The target is a GNAT family N-acetyltransferase from Lactobacillaceae, and its binder is a helical miniprotein of 93 residues.

Target sequence: MKIKTSNQIDSDVYADAIAIRRAVFVQEQHIDEALEIDTVTPATWHYVGYDDTGKPVATARVTPNDPTTGHIQRVATLKAARGHGYARQLLNQIAVDEAAKGYQQLVLGAQVTAQSFYAELGYQPTGAPFMEAGLRHQNMVKVLTPAN

Starting binder: RTDEELAAMSLAELEREFAAALEAFAAEGGAEQPAEVALFRRFLREFRENGGRLPQETLQRYAREQKKFPPKSPPARYVQRVFLQMLRTAYNQ

Folding the sequences together gives this model.
């Protein structure tokens, strides 16, 4: 899988990220488009993974949480592309790239059903679980070190 | 305020901006849209009662309800933009 990133809303990467998010969050999960597709600034970096045919199949973005912490949001893989390890590959590359930018940690909110997936990638629970949309969620953090 | 400026505001700043924009809307043309004013006042009350945290299904319901009121004036457009940004900022927490 080839991974590309951009902080420019006129990039193909941004367009591909939005297309994946519309397919997964708006069309599949029925999230309101006006909530899902928000206003971003150049502080937000979008990542897209492309399969061997060049098709965009997975996305996530990183927004600053504080000077040393990046916030991962909008993790999505196209339904037909699930089960190929694309999200894992994408998130591993994001950790490398964001550490190179100087972030010391990454945070995200995970549904409890996905908690073991993020744990395998080095994320650990932080704070108490909470309910969102009738589902249990857990905030998780990954410390970015040279050994990661 | 621009969309980028609103996106940079905290929920507390957005709440103050929304309350002011709502009163301007209600004073200028909101009397012709009493259901829209009522929607916004209900949201603001619920937002305040819950300390600025609302379930995602509640945020989605408000987004859908607001779509029933196409903007007809500059005050209506602005209060709707601030409202949408409040929903987005809460949703992105």
């Amino acid at each position: 899988m080839k991974i590309k990133t951009s902080n420019q809303i006129d990039s193909d990467v941004y367009a591909d990220a939005i297309a994946i998010r519309r397919a997964v969050f708006v069309q599949e999960q029925h999230i309101d488009e006006a909530l899902e597709i928000d206003t971003v600034t150049p502080a937000t970096w979008h990542y897209v993974g492309y399969d061997d045919t060049g098709k965009p199949v997975a996305t996530a973005r990183v927004t600053p949480n504080d000077p040393t912490t990046g916030h991962i949001q909008r993790v999505a893989t196209l339904k037909a592309a699930r089960g190929h390890g694309y999200a894992r590959q994408l998130l591993n590359q994001i950790a490398v790239d964001e550490a190179a930018k100087g972030y010391q940690q990454l945070v995200l909110g995970a549904q409890v059903t996905a908690q073991s997936f993020y744990a395998e990638l080095g994320y650990q629970p932080t704070g108490a679980p909470f309910m969102e949309a009738g589902l249990r969620h857990q905030n998780m953090v990954k410390v970015l070190t040279p050994a990661n | 305020r621009t969309d980028e400026e609103l996106a940079a505001m905290s929920l507390a700043e957005l709440e103050r901006e929304f309350a002011a924009a709502l009163e301007a809307f209600a004073a200028e043309g909101g009397a012709e849209q009493p259901a829209e004013v009522a929607l916004f006042r209900r949201f603001l009350r619920e937002f305040r009662e819950n300390g600025g945290r609302l379930p995602q299904e509640t945020l989605q319901r408000y987004a859908r309800e607001q779509k029933k009121f196409p903007p007809k004036s500059p005050p209506a457009r602005y209060v709707q933009r601030v409202f949408l940004q409040m929903l987005r900022t809460a949703y992105n927490q």

The site centres on target residues 30–41, a stretch of loop and helix where nonpolar I31, A34 and L35 lie among acidic D32, E36 and D38, followed by T39 and T41. Target Q73, R74, E132 and A133 complete the surface, which the binder meets with helices 1, 4 and 5.

All structures and binding effects described here are computed, not measured. Each variant is made from, and compared with, the best design so far, called the reference. Residues belong to the binder unless marked as the target's.

## Variant 1: L84F and L87A

Applied to the starting reference, L84F with L87A is predicted to disfavor binding strongly. The original helix 5 leucines, L84 and L87, rest against target A34 and L35 respectively, and the variant cannot be placed reliably. Phenylalanine may crowd one contact, or alanine may leave a gap at the other.

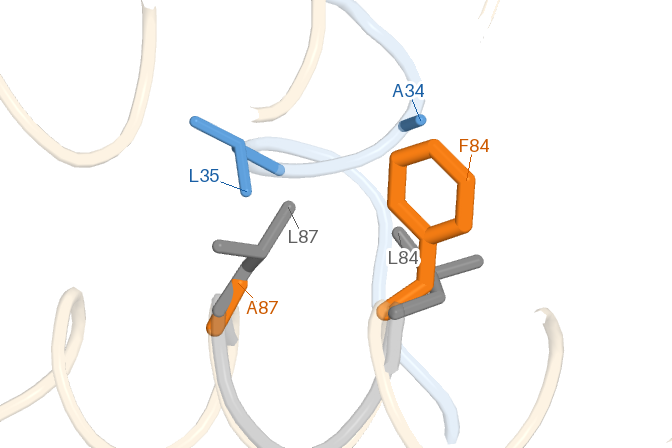
L84F and L87A beside target A34 and L35, with old side chains gray, new ones orange and target residues blue. These views use one predicted model apiece and draw its polar contacts as dashes; the discussion ignores those that don't recur across predictions.

## Variant 2: E4T and R88M

The model indicates severely impaired binding for E4T with R88M. E4 in helix 1 only grazes target T39, whereas R88 in helix 5 hydrogen-bonds to the backbone of target A34 and I37. No dependable complex emerges. Methionine's side chain cannot donate these bonds, making it the likelier cause.

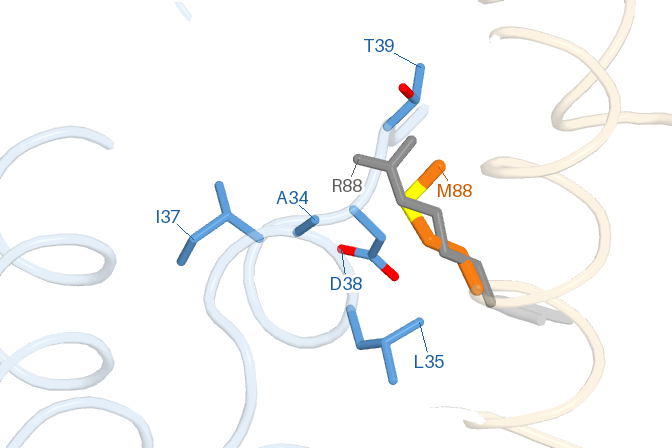
R88M with target A34, L35, I37, D38 and T39.

## Variant 3: A8E and R88Q

Together, A8E and R88Q are expected to raise affinity. E8 in helix 1 reaches target T41, where alanine has no lasting contact. Q88 keeps the hydrogen bond to the backbone of target A34 and exchanges the one to target I37 for one to T39, its shorter amide apparently suiting this loop. Either mutation may be responsible, and both enter the reference.

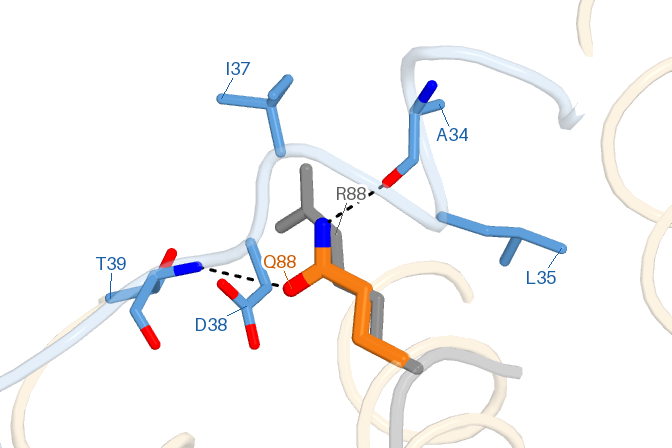
R88Q with target A34, L35, I37, D38 and T39.

## Variant 4: L87I and N92W

With L87I and N92W, the complex is predicted to form far less readily. I87 still meets target L35. W92 lies against target F25, I31, E36 and R74 and bonds to the L35 backbone, but gives up asparagine's hydrogen bonds to target D38, R74 and Q73. Q88 also loses its bond to target T39. The added packing seems a poor substitute for this polar network.

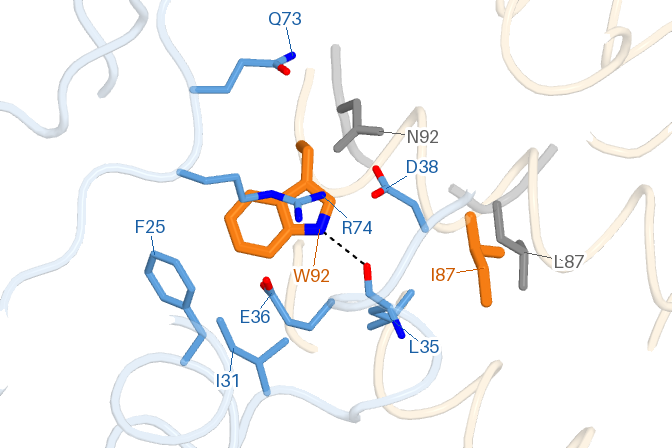
N92W and L87I amid target F25, I31, L35, E36, D38, Q73 and R74.

## Variant 5: Q56N and E57Q

Q56N with E57Q has essentially no effect on predicted binding. In helix 4, N56 preserves glutamine's hydrogen bonds to target E132, suggesting that either amide can reach. E57 has no persistent contact in the reference, and Q57 merely brushes target E132 and A133. Neither mutation is kept.

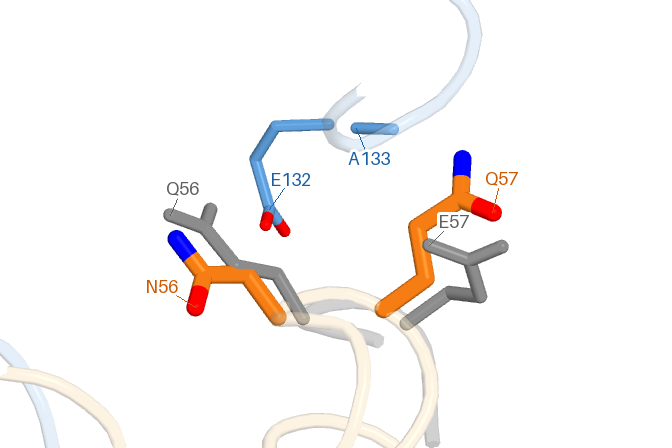
Q56N and E57Q near target E132 and A133.

## Variant 6: E8S and Q85E

The modelled interaction between the target and the E8S, Q85E variant suffers. The short serine gives up most of the contact with target T41, and Q88 loses its bond to target T39. Position 85 skims target T39 before and after, although a new negative charge near this acidic stretch may be unfavorable.

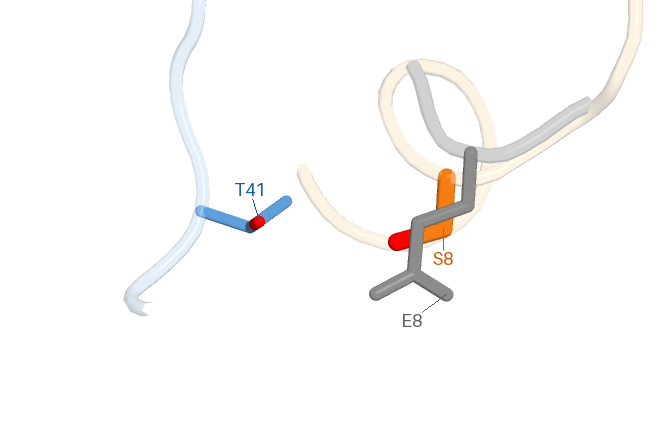
E8S beside target T41.

## Variant 7: E57S and Y91Q

Applied to the reference, E57S with Y91Q strongly disfavors computed binding. Position 57 has no stable partner in either form. Y91 in helix 5 covers target I31 and L35, while Q91 keeps L35 and bonds to its backbone but abandons I31. Losing the ring from this nonpolar patch probably outweighs the new bond.

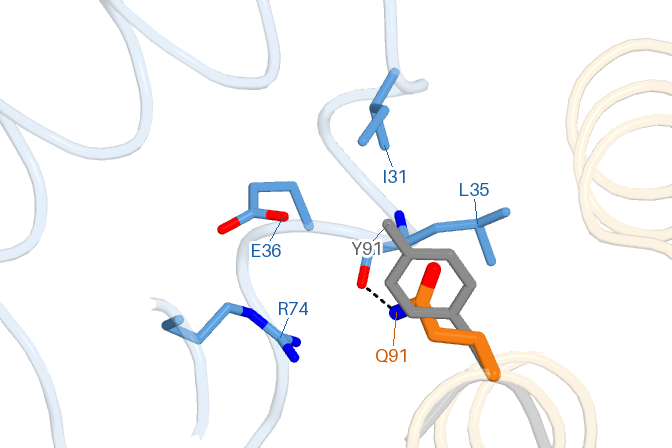
Y91Q with target I31, L35, E36 and R74.

## Variant 8: E4L and Y91F

For E4L with Y91F, the model reports improved binding. L4 settles against target T41, which glutamate only grazes. F91 retains the ring contacts with target I31 and L35, so the tyrosine hydroxyl appears dispensable. Closer helix 1 packing or a less polar ring could explain the gain, and both mutations are carried forward.

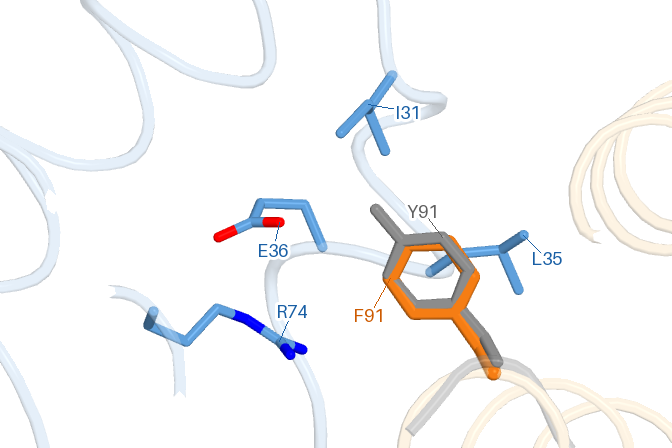
Y91F with target I31, L35, E36 and R74.

## Variant 9: D3P and L4K

D3P and L4K together are expected to lower affinity. Position 3 stays at the fringe of target T39, while K4 trades leucine's packing against target T41 for glancing contacts with T39 and P42. That trade is a plausible cause, though proline may also alter the start of helix 1.

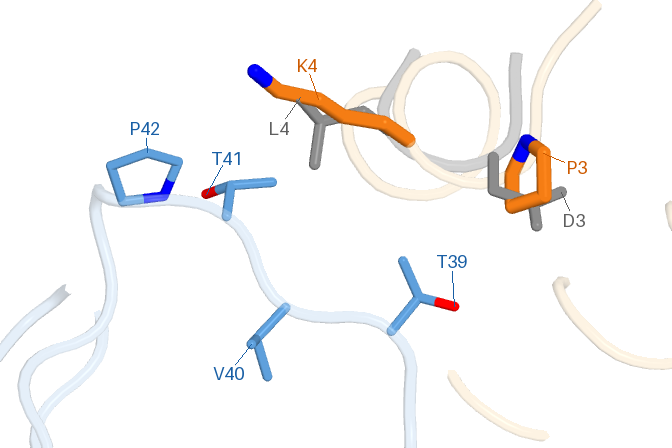
L4K and D3P alongside target T39, V40, T41 and P42.

## Variant 10: Q66F and A90M

With Q66F and A90M, the modelled complex forms more readily. Neither position, in helices 4 and 5 respectively, holds a lasting target contact before or after, so direct contacts do not explain the result. Elsewhere, A63 gains packing with target D32 and F91 with target R74, perhaps because the helices settle differently. Both mutations join the reference.

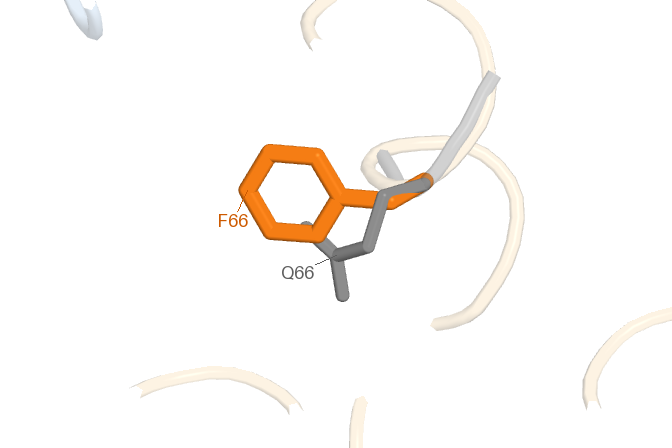
Q66F, with no target residue close enough to be drawn.

## Variant 11: K67L and F91E

K67L with F91E greatly weakens predicted binding, leaving no credible bound arrangement. In the reference, K67 in helix 4 forms a salt bridge with target D32, and F91 contacts target I31, L35 and R74. Leucine cannot pair with a charge, and glutamate is ill suited to a largely nonpolar patch, so either could be damaging.

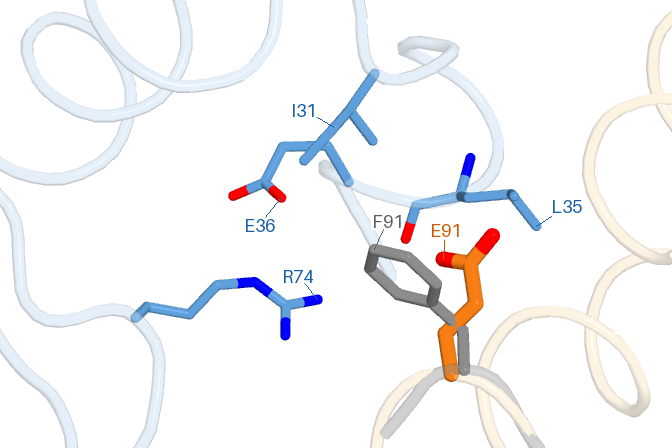
F91E laid onto the reference pose, with target I31, L35, E36 and R74.

## Variant 12: L59F and K67M

The computed interaction with the L59F, K67M variant suffers badly, and its placement is uncertain. L59 in helix 4 sits at the edge of target L35, where a ring may not fit. Methionine, although similar to lysine in length, lacks the charge that pairs with target D32. The salt bridge is again implicated, but not isolated.

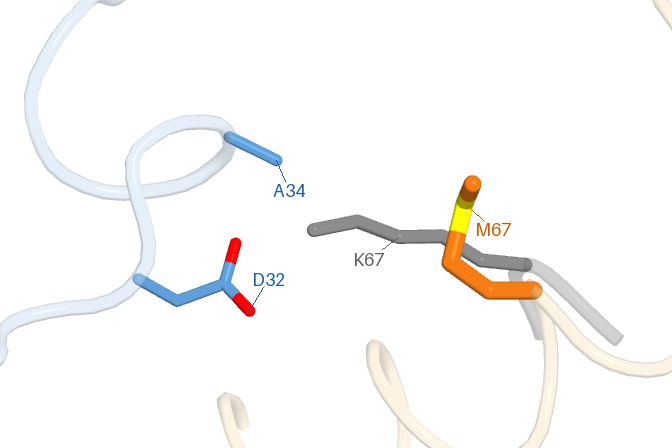
K67M laid onto the reference pose, with target D32 and A34.

## Variant 13: Q60W and L87D

Introduced into the reference, Q60W with L87D is predicted to disfavor binding heavily. Q60 in helix 4 lies against target I31 and L35 and hydrogen-bonds to the D32 backbone, while L87 also touches target L35. The variant finds no reliable orientation, plausibly because tryptophan is too bulky or aspartate brings charge to a hydrophobic contact.

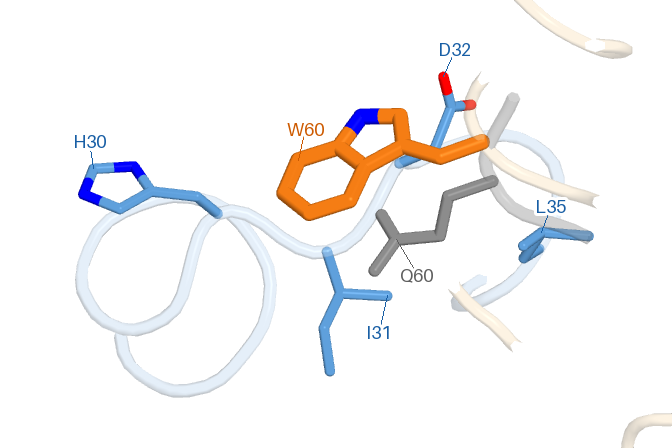
Q60W laid onto the reference pose, with target H30, I31, D32 and L35.

## Variant 14: Q60L and F91Q

The model gives sharply impaired binding for Q60L with F91Q, without a trustworthy complex. Leucine cannot reproduce the Q60 hydrogen bond to target D32, and glutamine removes the ring covering target I31 and L35. The result fits a need for an aromatic residue at 91, although position 60 may matter as much.

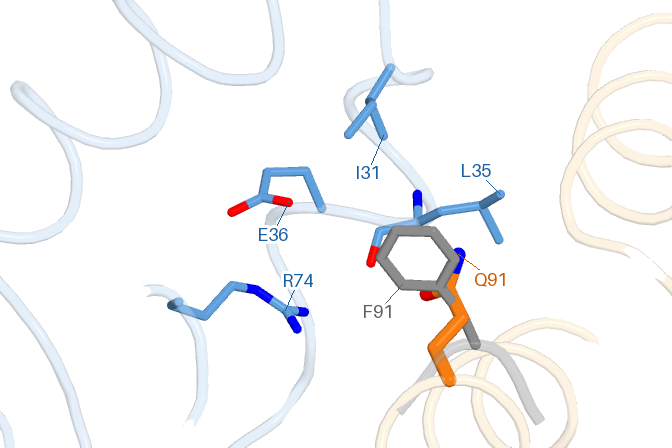
F91Q laid onto the reference pose, with target I31, L35, E36 and R74.

## Variant 15: E8N and Q88K

E8N with Q88K is expected to lower affinity substantially. By now E8 only brushes target T41, as does N8. K88 stays against target D38 but replaces glutamine's bonds to the backbone of target A34 and T39 with a bond to I37. Lysine's amine seems less able to span this loop than the branched ends of glutamine or arginine.

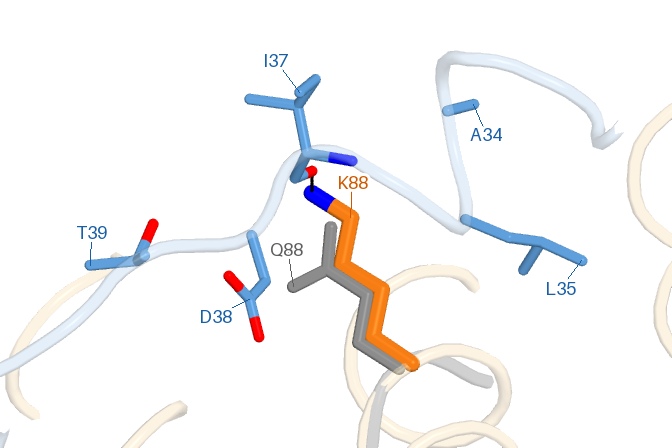
Q88K with target A34, L35, I37, D38 and T39.

## Variant 16: L4P and Q60R

With L4P and Q60R, the complex is predicted to form much less readily. P4 makes only faint contact with target T39 and T41. R60 retains target L35 but loses I31 and the D32 backbone bond, and F91 parts from target R74. Arginine may be too long here, compounding the loss of leucine's packing.

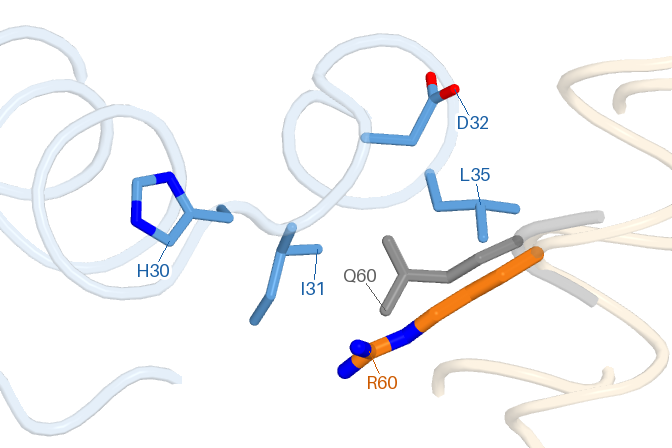
Q60R with target H30, I31, D32 and L35.

## Variant 17: L4R and L59R

L4R with L59R greatly weakens modelled binding. R4 still rests on target T41, and R59 exchanges a marginal contact with target L35 for a salt bridge to E132. However, Q88 loses its bond to target T39, hinting that the binder shifts. These contacts only partly explain so large a decline.

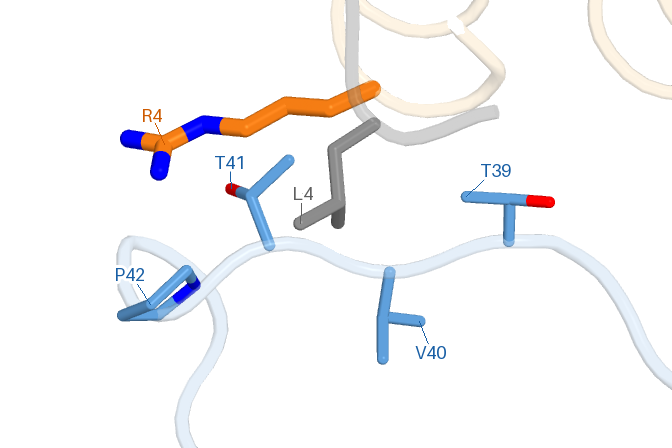
L4R alongside target T39, V40, T41 and P42.

## The resulting design

Variant 10 is the best design overall. It carries E4L, A8E, Q66F, R88Q, A90M and Y91F, and is predicted to bind far better than the start.

Final binder: RTDLELAEMSLAELEREFAAALEAFAAEGGAEQPAEVALFRRFLREFRENGGRLPQETLQRYAREFKKFPPKSPPARYVQRVFLQMLQTMFNQ

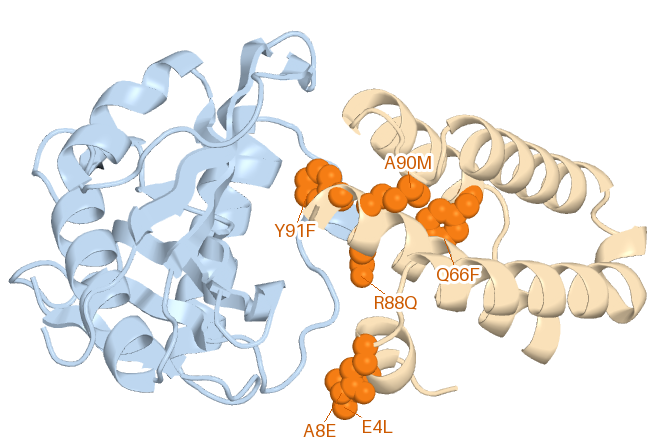
The final complex, with the target pale blue, the binder pale orange and side chains that differ from the start as orange spheres.

Because mutations come in pairs, preferences at single positions are inferences. The predictions favor nonpolar cover for target I31, A34 and L35, supplied by an aromatic ring at 91 and leucines at 84 and 87. Around it they favor well-placed polar groups: Q60 and Q88 for the target backbone, N92 for target D38, Q73 and R74, and a positive charge at 67 for target D32. At the margins, they favor leucine at 4 and perhaps glutamate at 8 near target T41, accept either amide at 56, and support F66 with M90 despite the lack of direct contact.

The predictions argue against replacing the ring at 91 with a polar side chain, shrinking or charging 87, neutralizing 67, placing methionine or lysine at 88, or enlarging 59, 60 or 92. Even a new salt bridge or broader packing appears unhelpful when established hydrogen bonds are lost with it.